# An antibody Fv against a Bacteroides T9SS sorting domain

A methionine sits in a loop at one edge of this site, followed by a glycine and next to strands bearing a mix of hydrophobic and charged side chains. The target is a T9SS type A sorting domain-containing protein from Bacteroides, possibly just one domain of it.

Target: MYYYHLQSYQTFNPAKGSTAINCYIPLETVNAYIQIYNTMGGMVLKLPIGTKGQNEIYVDTYKLPNGIYIYSLVTDGRLIDTKRMIIAN

Starting Fv: VH: QVQLQQSGAEVKKPGESLKISCEASGYTFTDYWIGWVRQMPGKGLEWMGIIYPGDSDTRYSPPFQGQVTITADRSITTAYLEWSSLKASDTAMYYCARTLMPLLPGFFLPWGQGTLVTVSS VL: DIQMTQSPDSLAVSLGERATINCESSQTLLSSSNDLNKLAWYQQKPGQPPKLLISWGDIRLSGVPDRFSGSGSGTSFTLTISSLQAEDVAVYYCQQANTDLITFGQGTRLEIK

The predicted pose of the binder on its target:
């Protein structure tokens, strides 16, 4: 049984970016990514996750227009979970 | 520009084979699923199946399983829908469509222009 | 297999008035995350392929007029056109994309009253 956790939240630490994504990556995972898309399905960011276990990934959103984005956790070529986030710079 | 260009209209007789094409451009072909949708004259939309060209993972709606073959050729970024033996009831408009999101079979954007297939004796 | 039922089958609405189209699914379309419903709305005009209007239950695609909105969750969804325009005459379809199976509703024909 694989146990994944995916959630985003706003941050107030300017040195780490305005949005963070929490996820849990099982130890047996080889490749893991957060992929972020605009509402037209275009990928705007692909963020590798280099560590296993609990992760907090800070998203550099300063070049992204404000609005709704869709983000996915992808491990070993499999889509694990997909959620909405709002970018408000 | 993301585009799906379908092959032209077909007029066939029952029992003939047919392979229609959907040429994709403007994006990384192996990253998105391509689906096929049938619309019989005056009727609604019917999902037939979908293929992920990256690994050729292919899924069919149960009524179409074994009735058609969906394939893709990565070297020319083209998906195909094929019948080995057409029936008159195959008369319809056929659309290919790309999934909105990479990796996720699901919602469709863009759509091809459609290929009208007419099967009559 | 998830069945998608639209209501009504056809609808006539006066220009500038609100049009409401409903879609019911036989199973929930909300993911375990509770963030996204696997539901889309399409518009199809005669002689044209379908056009995606709303994804994920309530996300309007770029270039779709503000008068179109999607609402609802789980098994019950609504497409609303807040002020009907002449160019909105079309057939509207809902579509579910839960897991490996994709199904469309039967369609709702929208006309000017």
């Amino acid at each position: 049984m694989y146990y994944y956790h995916l959630q985003s939240y706003q941050t107030f630490n300017p040195a780490k970016g305005s949005t963070a994504i929490n996820c849990y990556i099982p130890l047996e995972t080889v490749n893991a990514y957060i992929q972020i898309y605009n509402t037209m399905g275009g990928m705007v960011l692909k963020l590798p996750i280099g560590t296993k276990g609990q992760n907090e990934i800070y998203v550099d959103t300063y070049k992204l227009p404000n609005g709704i984005y869709i983000y996915s956790l992808v491990t070993d070529g499999r889509l694990i979970d997909t959620k909405r986030m709002i970018i408000a710079n | 520009q993301v585009q799906l260009q379908q092959s032209g209209a077909e007029v066939k007789k029952p029992g003939e084979s047919l392979k229609i094409s959907c040429e994709a451009s403007g994006y990384t072909f192996t990253d998105y699923w391509i689906g096929w949708v049938r619309q019989m004259p005056g009727k609604g939309l019917e999902w037939m199946g979908i293929i992920y060209p990256g690994d050729s993972d292919t899924r069919y709606s149960p009524p179409f399983q074994g009735q058609v073959t969906i394939t893709a050729d990565r070297s020319i970024t083209t998906a195909y829908l094929e019948w080995s033996s057409l029936k008159a009831s195959d008369t319809a408009m056929y659309y290919c469509a790309r999934t909105l999101m990479p990796l996720l079979p699901g919602f469709f954007l863009p759509w091809g222009q459609g290929t009208l297939v007419t099967v009559s004796s | 297999d998830i069945q998608m039922t639209q209501s009504p089958d056809s609808l006539a609405v006066s220009l500038g008035e609100r049009a409401t189209i409903n879609c019911e699914s036989s199973q929930t379309l909300l993911s375990s995350s509770n963030d996204l419903n696997k539901l889309a709305w399409y518009q199809q005009k005669p002689g044209q392929p379908p056009k995606l209007l709303i994804s994920w239950g309530d996300i309007r695609l770029s270039g779709v007029p503000d008068r179109f909105s999607g609402s609802g969750s789980g098994t019950s969804f609504t497409l609303t056109i807040s002020s009907l325009q002449a160019e909105d005459v079309a057939v509207y379809y809902c579509q579910q994309a839960n897991t490996d199976l994709i199904t469309f509703g039967q369609g709702t024909r929208l006309e000017i009253k």

All structures and binding effects here are computed estimates that would need confirming by experiment. Antibody residues are marked HC or LC and numbered sequentially along each chain; unmarked residues are the target's.

Initially, CDR-H3 lies across Met40, Gly41, Tyr37, Ile70, Val74 and Leu79. CDR-L1 meets the strand from Thr82 to Arg84, while CDR-L2 reaches from Met40 to Arg84, which forms a salt bridge with LC Asp58. Each mutant is built on the best so far, the working design, and compared with it.

## HC Met101Leu/LC Asn34Ser

HC Met101 in CDR-H3 rests on Tyr37 and Ile70, while LC Asn34 in CDR-L1 has no lasting contact. Relative to the starting Fv, predicted binding improves, and this becomes the working design. HC Leu101 keeps Tyr37 and trades Ile70 for Gly41, and LC Ser34 settles against Lys83. The less flexible leucine or the smaller serine could be responsible.

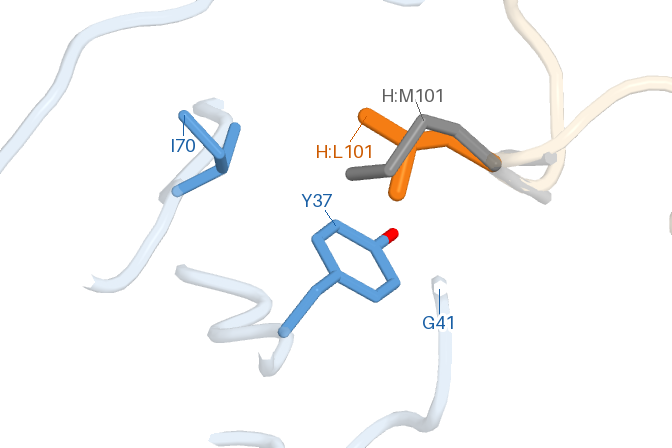
HC Met101Leu with Tyr37, Gly41 and Ile70; close-ups show old side chains in gray, new ones in orange and target residues in blue. Each close-up shows one of several predicted models, with close polar atoms joined by dashes; some don't hold up in repeat predictions, and the text doesn't count them.

## LC Ser33Lys/Leu36Ile

LC Ser33 hydrogen-bonds to Asp81 and, through its backbone, to Lys83; LC Leu36 lies along Thr82, Lys83 and Arg84. Introduce these mutations and you get a steep decline in predicted binding. The isoleucine keeps the same neighbors, but the Asp81 bond goes, and LC Trp56 leaves Thr82. Lysine may be unwelcome beside Lys83, or isoleucine's branching may fit poorly.

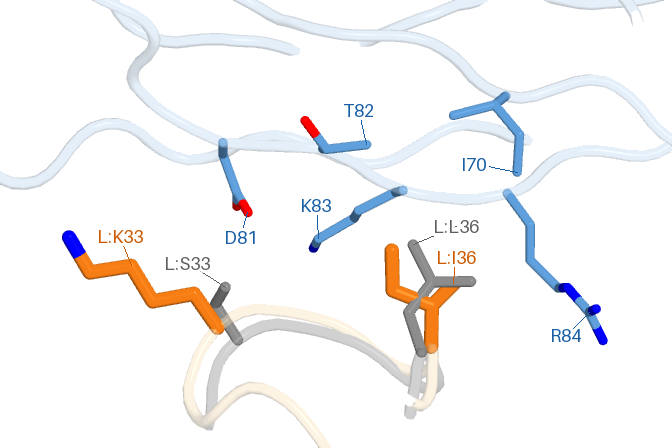
LC Ser33Lys/Leu36Ile with Asp81, Thr82, Lys83 and Arg84.

## LC Trp56Ile/Ile59Tyr

In CDR-L2, LC Trp56 covers Ile70 and Thr82, and LC Ile59 touches Thr39, Ile68 and Arg84. Next to the working design, this mutant is predicted to bind far worse. It cannot be placed reliably on the target, so I can only guess that swapping large for small and small for large spoils the fit.

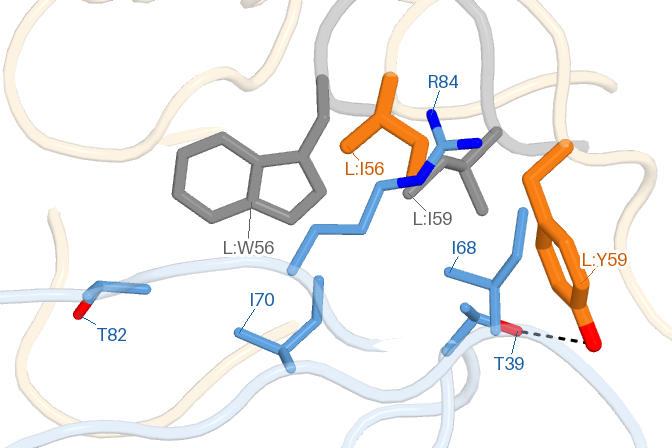
LC Trp56Ile/Ile59Tyr with Thr39, Ile68, Ile70, Thr82 and Arg84.

## HC Leu100Tyr/Leu101Phe/LC Ser33Asn

HC Leu100 sits against Met40 and Gly41, HC Leu101 against Tyr37 and Gly41, and LC Ser33 bonds to Asp81 and Lys83. Here computed binding deteriorates sharply. HC Tyr100 adds hydrogen bonds to the Thr39 and Met40 backbone, and the HC Pro102 backbone bonds to Tyr37. However, LC Asn33 misses Asp81, HC Leu103 leaves Val74, and LC Ile59 loses Ile68 and Arg84. The rings may shift the Fv, sacrificing packing elsewhere.

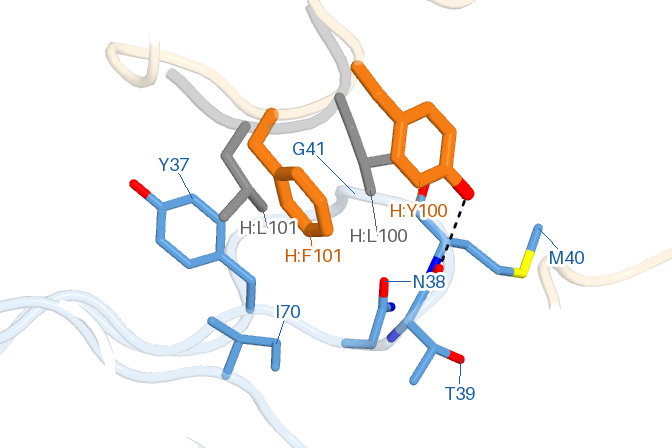
HC Leu100Tyr/Leu101Phe with Tyr37, Thr39, Met40 and Gly41.

## HC Leu109Phe

HC Leu109, late in CDR-H3, only grazes Met40. Put phenylalanine there and you get no real shift in predicted binding, so leucine stays. The ring does reach Met40, a natural partner for an aromatic, but HC Leu101 loses Gly41, and the two effects may cancel.

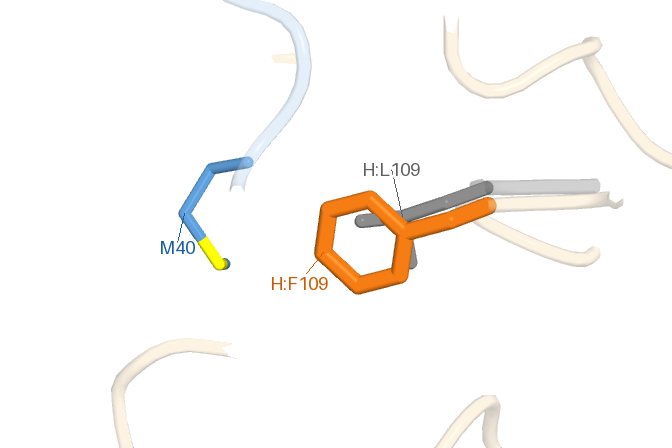
HC Leu109Phe with Met40.

## HC Leu101Phe/LC Ser33Leu/Leu36Phe

HC Leu101 contacts Tyr37 and Gly41, while LC Ser33 and LC Leu36 together span Asp81 to Arg84. Compared with the working design, this mutant is expected to bind much worse. No dependable pose emerges. All three side chains grow, so crowding is plausible.

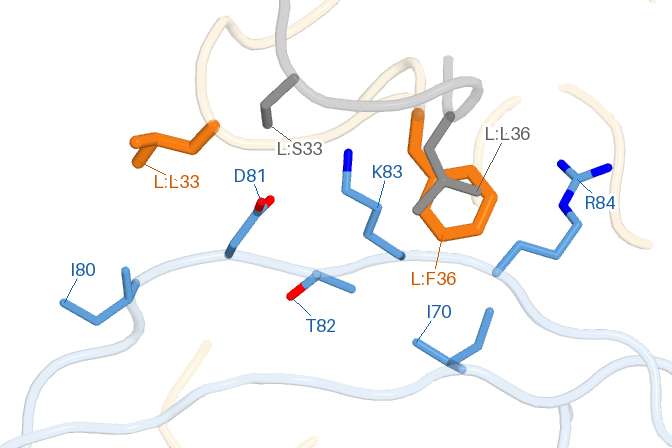
LC Ser33Leu/Leu36Phe with Asp81, Thr82, Lys83 and Arg84.

## LC Ser34Asn/Leu36His

LC Ser34 leans on Lys83, and LC Leu36 on Thr82, Lys83 and Arg84. Predicted binding deteriorates severely, again without a trustworthy pose. Asparagine was tolerated in the starting Fv, so I suspect the histidine, a polar ring where leucine could nestle against the aliphatic stems of lysine and arginine.

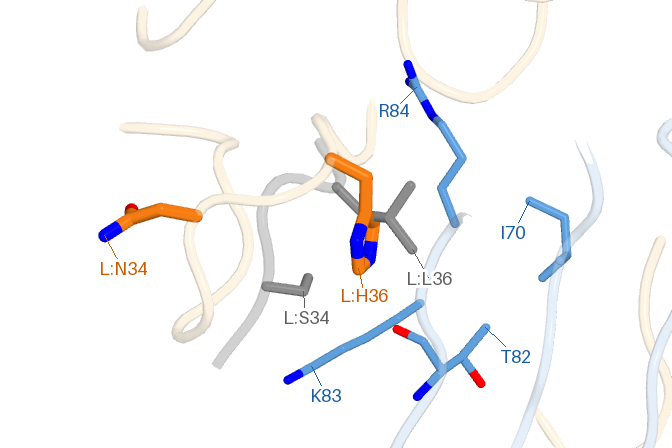
LC Ser34Asn/Leu36His with Thr82, Lys83 and Arg84.

## HC Leu104Asp

HC Leu104 in CDR-H3 touches Leu79. Introduce aspartate and you get an improvement in predicted binding, giving a new working design. HC Asp104 still meets Leu79, and LC Ser34 gains a hydrogen bond to the Thr82 backbone. The position may be exposed enough to prefer a charge, but no salt bridge appears, and the contacts explain little.

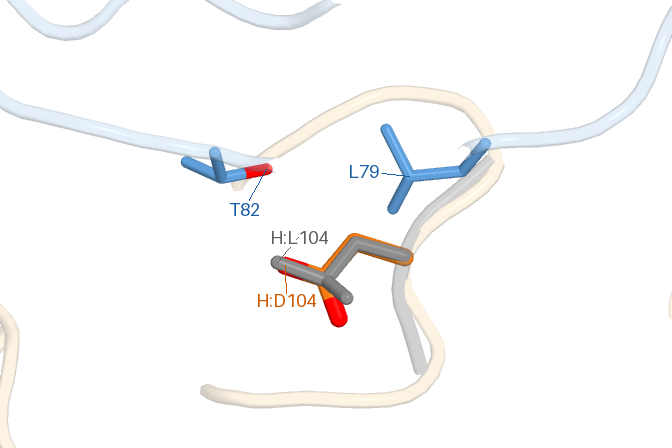
HC Leu104Asp with Leu79 and Thr82.

## HC Leu100Ile/LC Ile59Val/Ser62Ala

HC Leu100 contacts Met40 and Gly41, LC Ile59 spans Thr39, Ile68 and Arg84, and LC Ser62 touches Met40. Against the working design, the mutant is modelled as a far weaker binder. Met40 stays covered, but LC Val59 reaches only Thr39, and both LC Ser34 and LC Trp56 lose Thr82. The shorter valine may loosen the light chain's hold, though it is not tested alone.

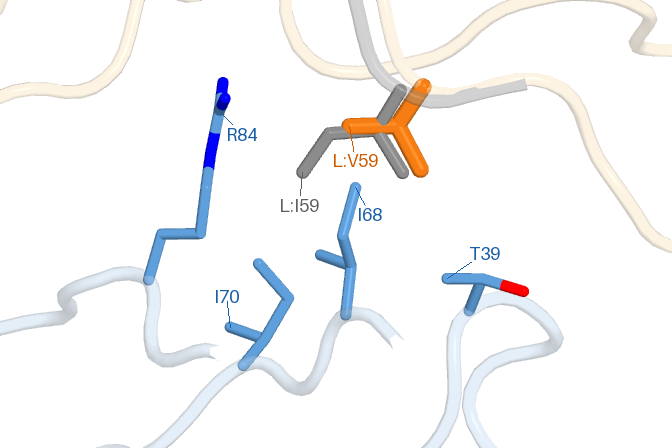
LC Ile59Val with Thr39, Ile68, Ile70 and Arg84.

## HC Leu101Ile/Asp104Leu/Leu109Val

These CDR-H3 residues meet Tyr37 and Gly41, Leu79, and the edge of Met40, respectively. Computed binding falls a long way. HC Ile101 keeps only Tyr37, HC Leu104 still touches Leu79, and HC Val109 has no stable contact. Undoing the aspartate probably costs something, and the β-branched residues may add to the loss.

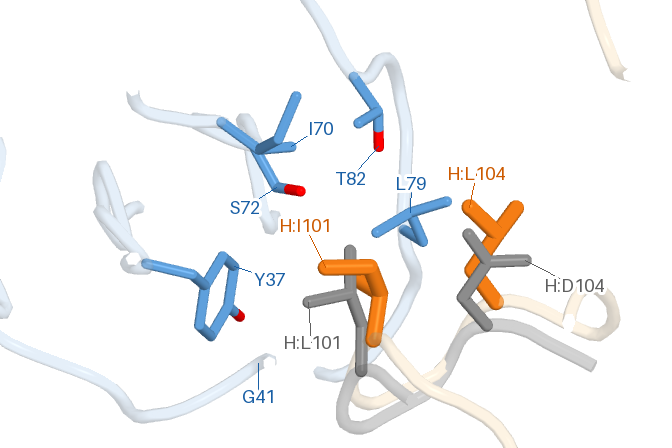
HC Leu101Ile/Asp104Leu with Tyr37, Gly41, Ile70 and Leu79.

## HC Tyr32Arg/Leu109Phe/LC Lys38Tyr

HC Tyr32 in CDR-H1 now just brushes Gly41, HC Leu109 grazes Met40, and LC Lys38 in CDR-L1 has no persistent partner. Make these mutations and predicted binding improves, so all three are carried forward. HC Arg32 hydrogen-bonds to the Gly41 backbone, HC Phe109 packs against Met40, and LC Tyr38 skims Thr82. Meanwhile, LC Ser33 releases Asp81, and LC Ser34 and LC Trp56 loosen from Thr82, so those contacts look dispensable. Phenylalanine alone was neutral earlier, which points to the arginine, the tyrosine or the combination.

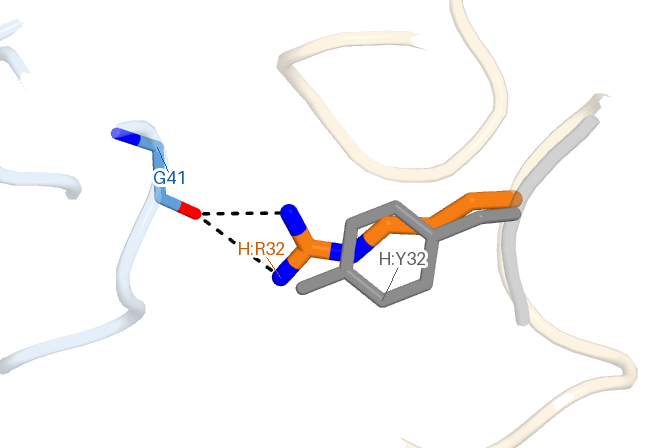
HC Tyr32Arg with Gly41.

## HC Arg32Tyr/LC Ser34Arg/Leu101Val

HC Arg32 bonds to Gly41, LC Ser34 lightly touches Asp81 through Lys83, and LC Leu101 in CDR-L3 makes no sustained contact. Next to the working design, this mutant is predicted to bind worse. HC Tyr32 also bonds to Gly41, and LC Arg34 gains a salt bridge with Asp81 and packing against Thr82, but LC Leu36 slips off Lys83. The long arginine may disturb CDR-L1, although the reversion could also matter.

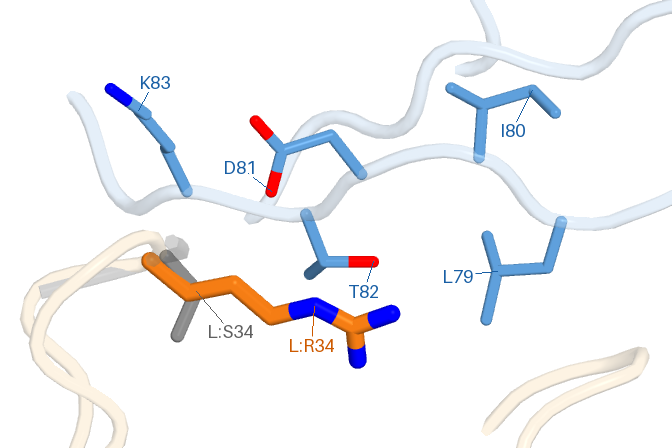
LC Ser34Arg with Asp81, Thr82 and Lys83.

## HC Leu101Ile/Phe109Val/LC Ser34Asp

HC Leu101 rests on Tyr37, HC Phe109 on Met40, and LC Ser34 skirts Asp81 through Lys83. Expected binding deteriorates heavily, and the pose becomes uncertain. The same isoleucine and valine appeared together in an earlier large loss, making them suspects, and LC Asp34 might also repel Asp81.

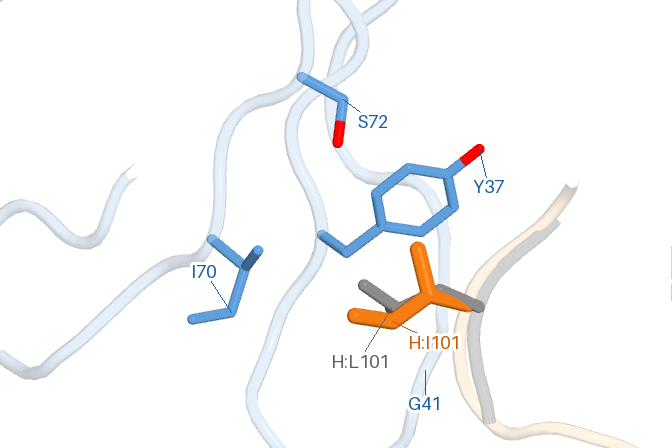
HC Leu101Ile with Tyr37, Gly41 and Ile70.

## LC Leu30Phe

LC Leu30 in CDR-L1 has no regular contact with the target. Substitute phenylalanine and you get essentially no shift in predicted binding, so it is not kept. The ring finds no partner either. LC Asp35 gains a salt bridge with Lys83 and the LC Ser62 backbone bonds to Thr39, without evident benefit.

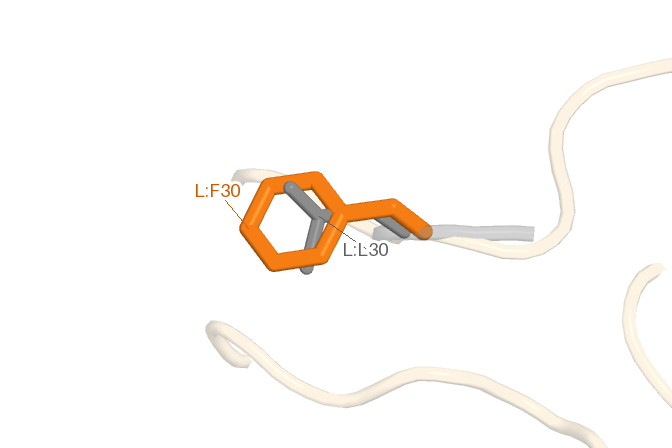
LC Leu30Phe, with no target residue near enough to draw.

## LC Asn98Val

LC Asn98 in CDR-L3 does not engage the target. The valine mutant is predicted to bind about as well as the working design, which stands. Valine also stays clear, presumably leaving its hydrophobicity unused.

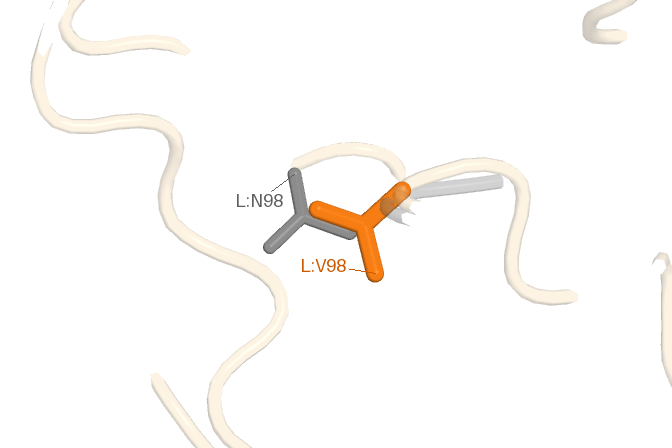
LC Asn98Val, with no target residue in range.

## LC Leu101Pro

LC Leu101 likewise lies off the interface. With proline, computed binding persists nearly unchanged, and the mutation is not adopted. Proline makes no stable contact, and its backbone restraint seems tolerated.

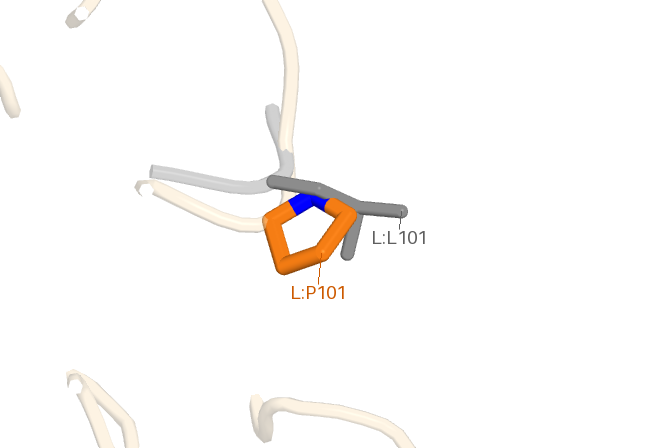
LC Leu101Pro, with no target residue close by.

## What the target asks of a binder

The best design carries HC Tyr32Arg/Met101Leu/Leu104Asp/Leu109Phe and LC Asn34Ser/Lys38Tyr. It has a confidently modelled interface and is predicted to bind far better than the starting Fv.

Final Fv: VH: QVQLQQSGAEVKKPGESLKISCEASGYTFTDRWIGWVRQMPGKGLEWMGIIYPGDSDTRYSPPFQGQVTITADRSITTAYLEWSSLKASDTAMYYCARTLLPLDPGFFFPWGQGTLVTVSS VL: DIQMTQSPDSLAVSLGERATINCESSQTLLSSSSDLNYLAWYQQKPGQPPKLLISWGDIRLSGVPDRFSGSGSGTSFTLTISSLQAEDVAVYYCQQANTDLITFGQGTRLEIK

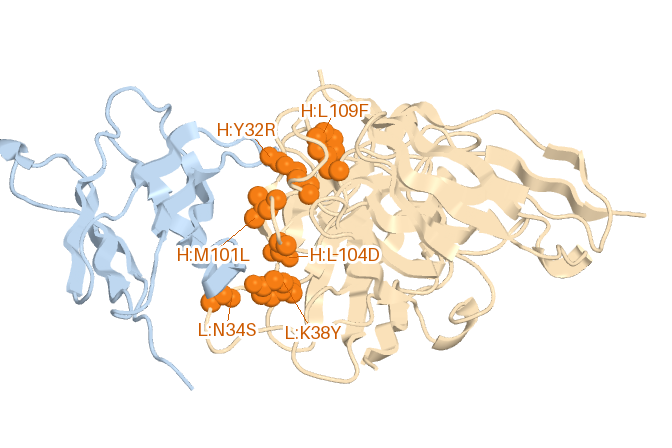
The final complex, with the target pale blue, the Fv pale orange and side chains that differ from the start as orange spheres.

The predictions favor close, mostly hydrophobic packing around Met40 and Tyr37. HC Leu100, HC Phe109, LC Leu61 and LC Ser62 surround the methionine, HC Leu101 and HC Pro102 meet the tyrosine, and HC Arg32 donates a hydrogen bond to the Gly41 backbone. HC Leu103 covers Val74 and Leu79. Beside it, aspartate is preferred to leucine at HC 104, the only gain traced to a single mutation.

Along the Thr82 to Arg84 strand, the favored arrangement is small serines at LC 33 and 34, leucine at LC 36, and LC Asp58 paired with Arg84. LC Trp56 supplies a broad ring over Ile70, and LC Ile59 has the length to reach Ile68 and Arg84.

The models argue against aromatics or isoleucine at HC 100 and 101, valine at HC 109, larger residues at LC 33 and 34, and the replacements tried at LC 36, 56 and 59, though all of that evidence comes from combined mutations. Changes away from the interface offer little, and an extra hydrogen bond or salt bridge does not appear worth disturbing the existing packing.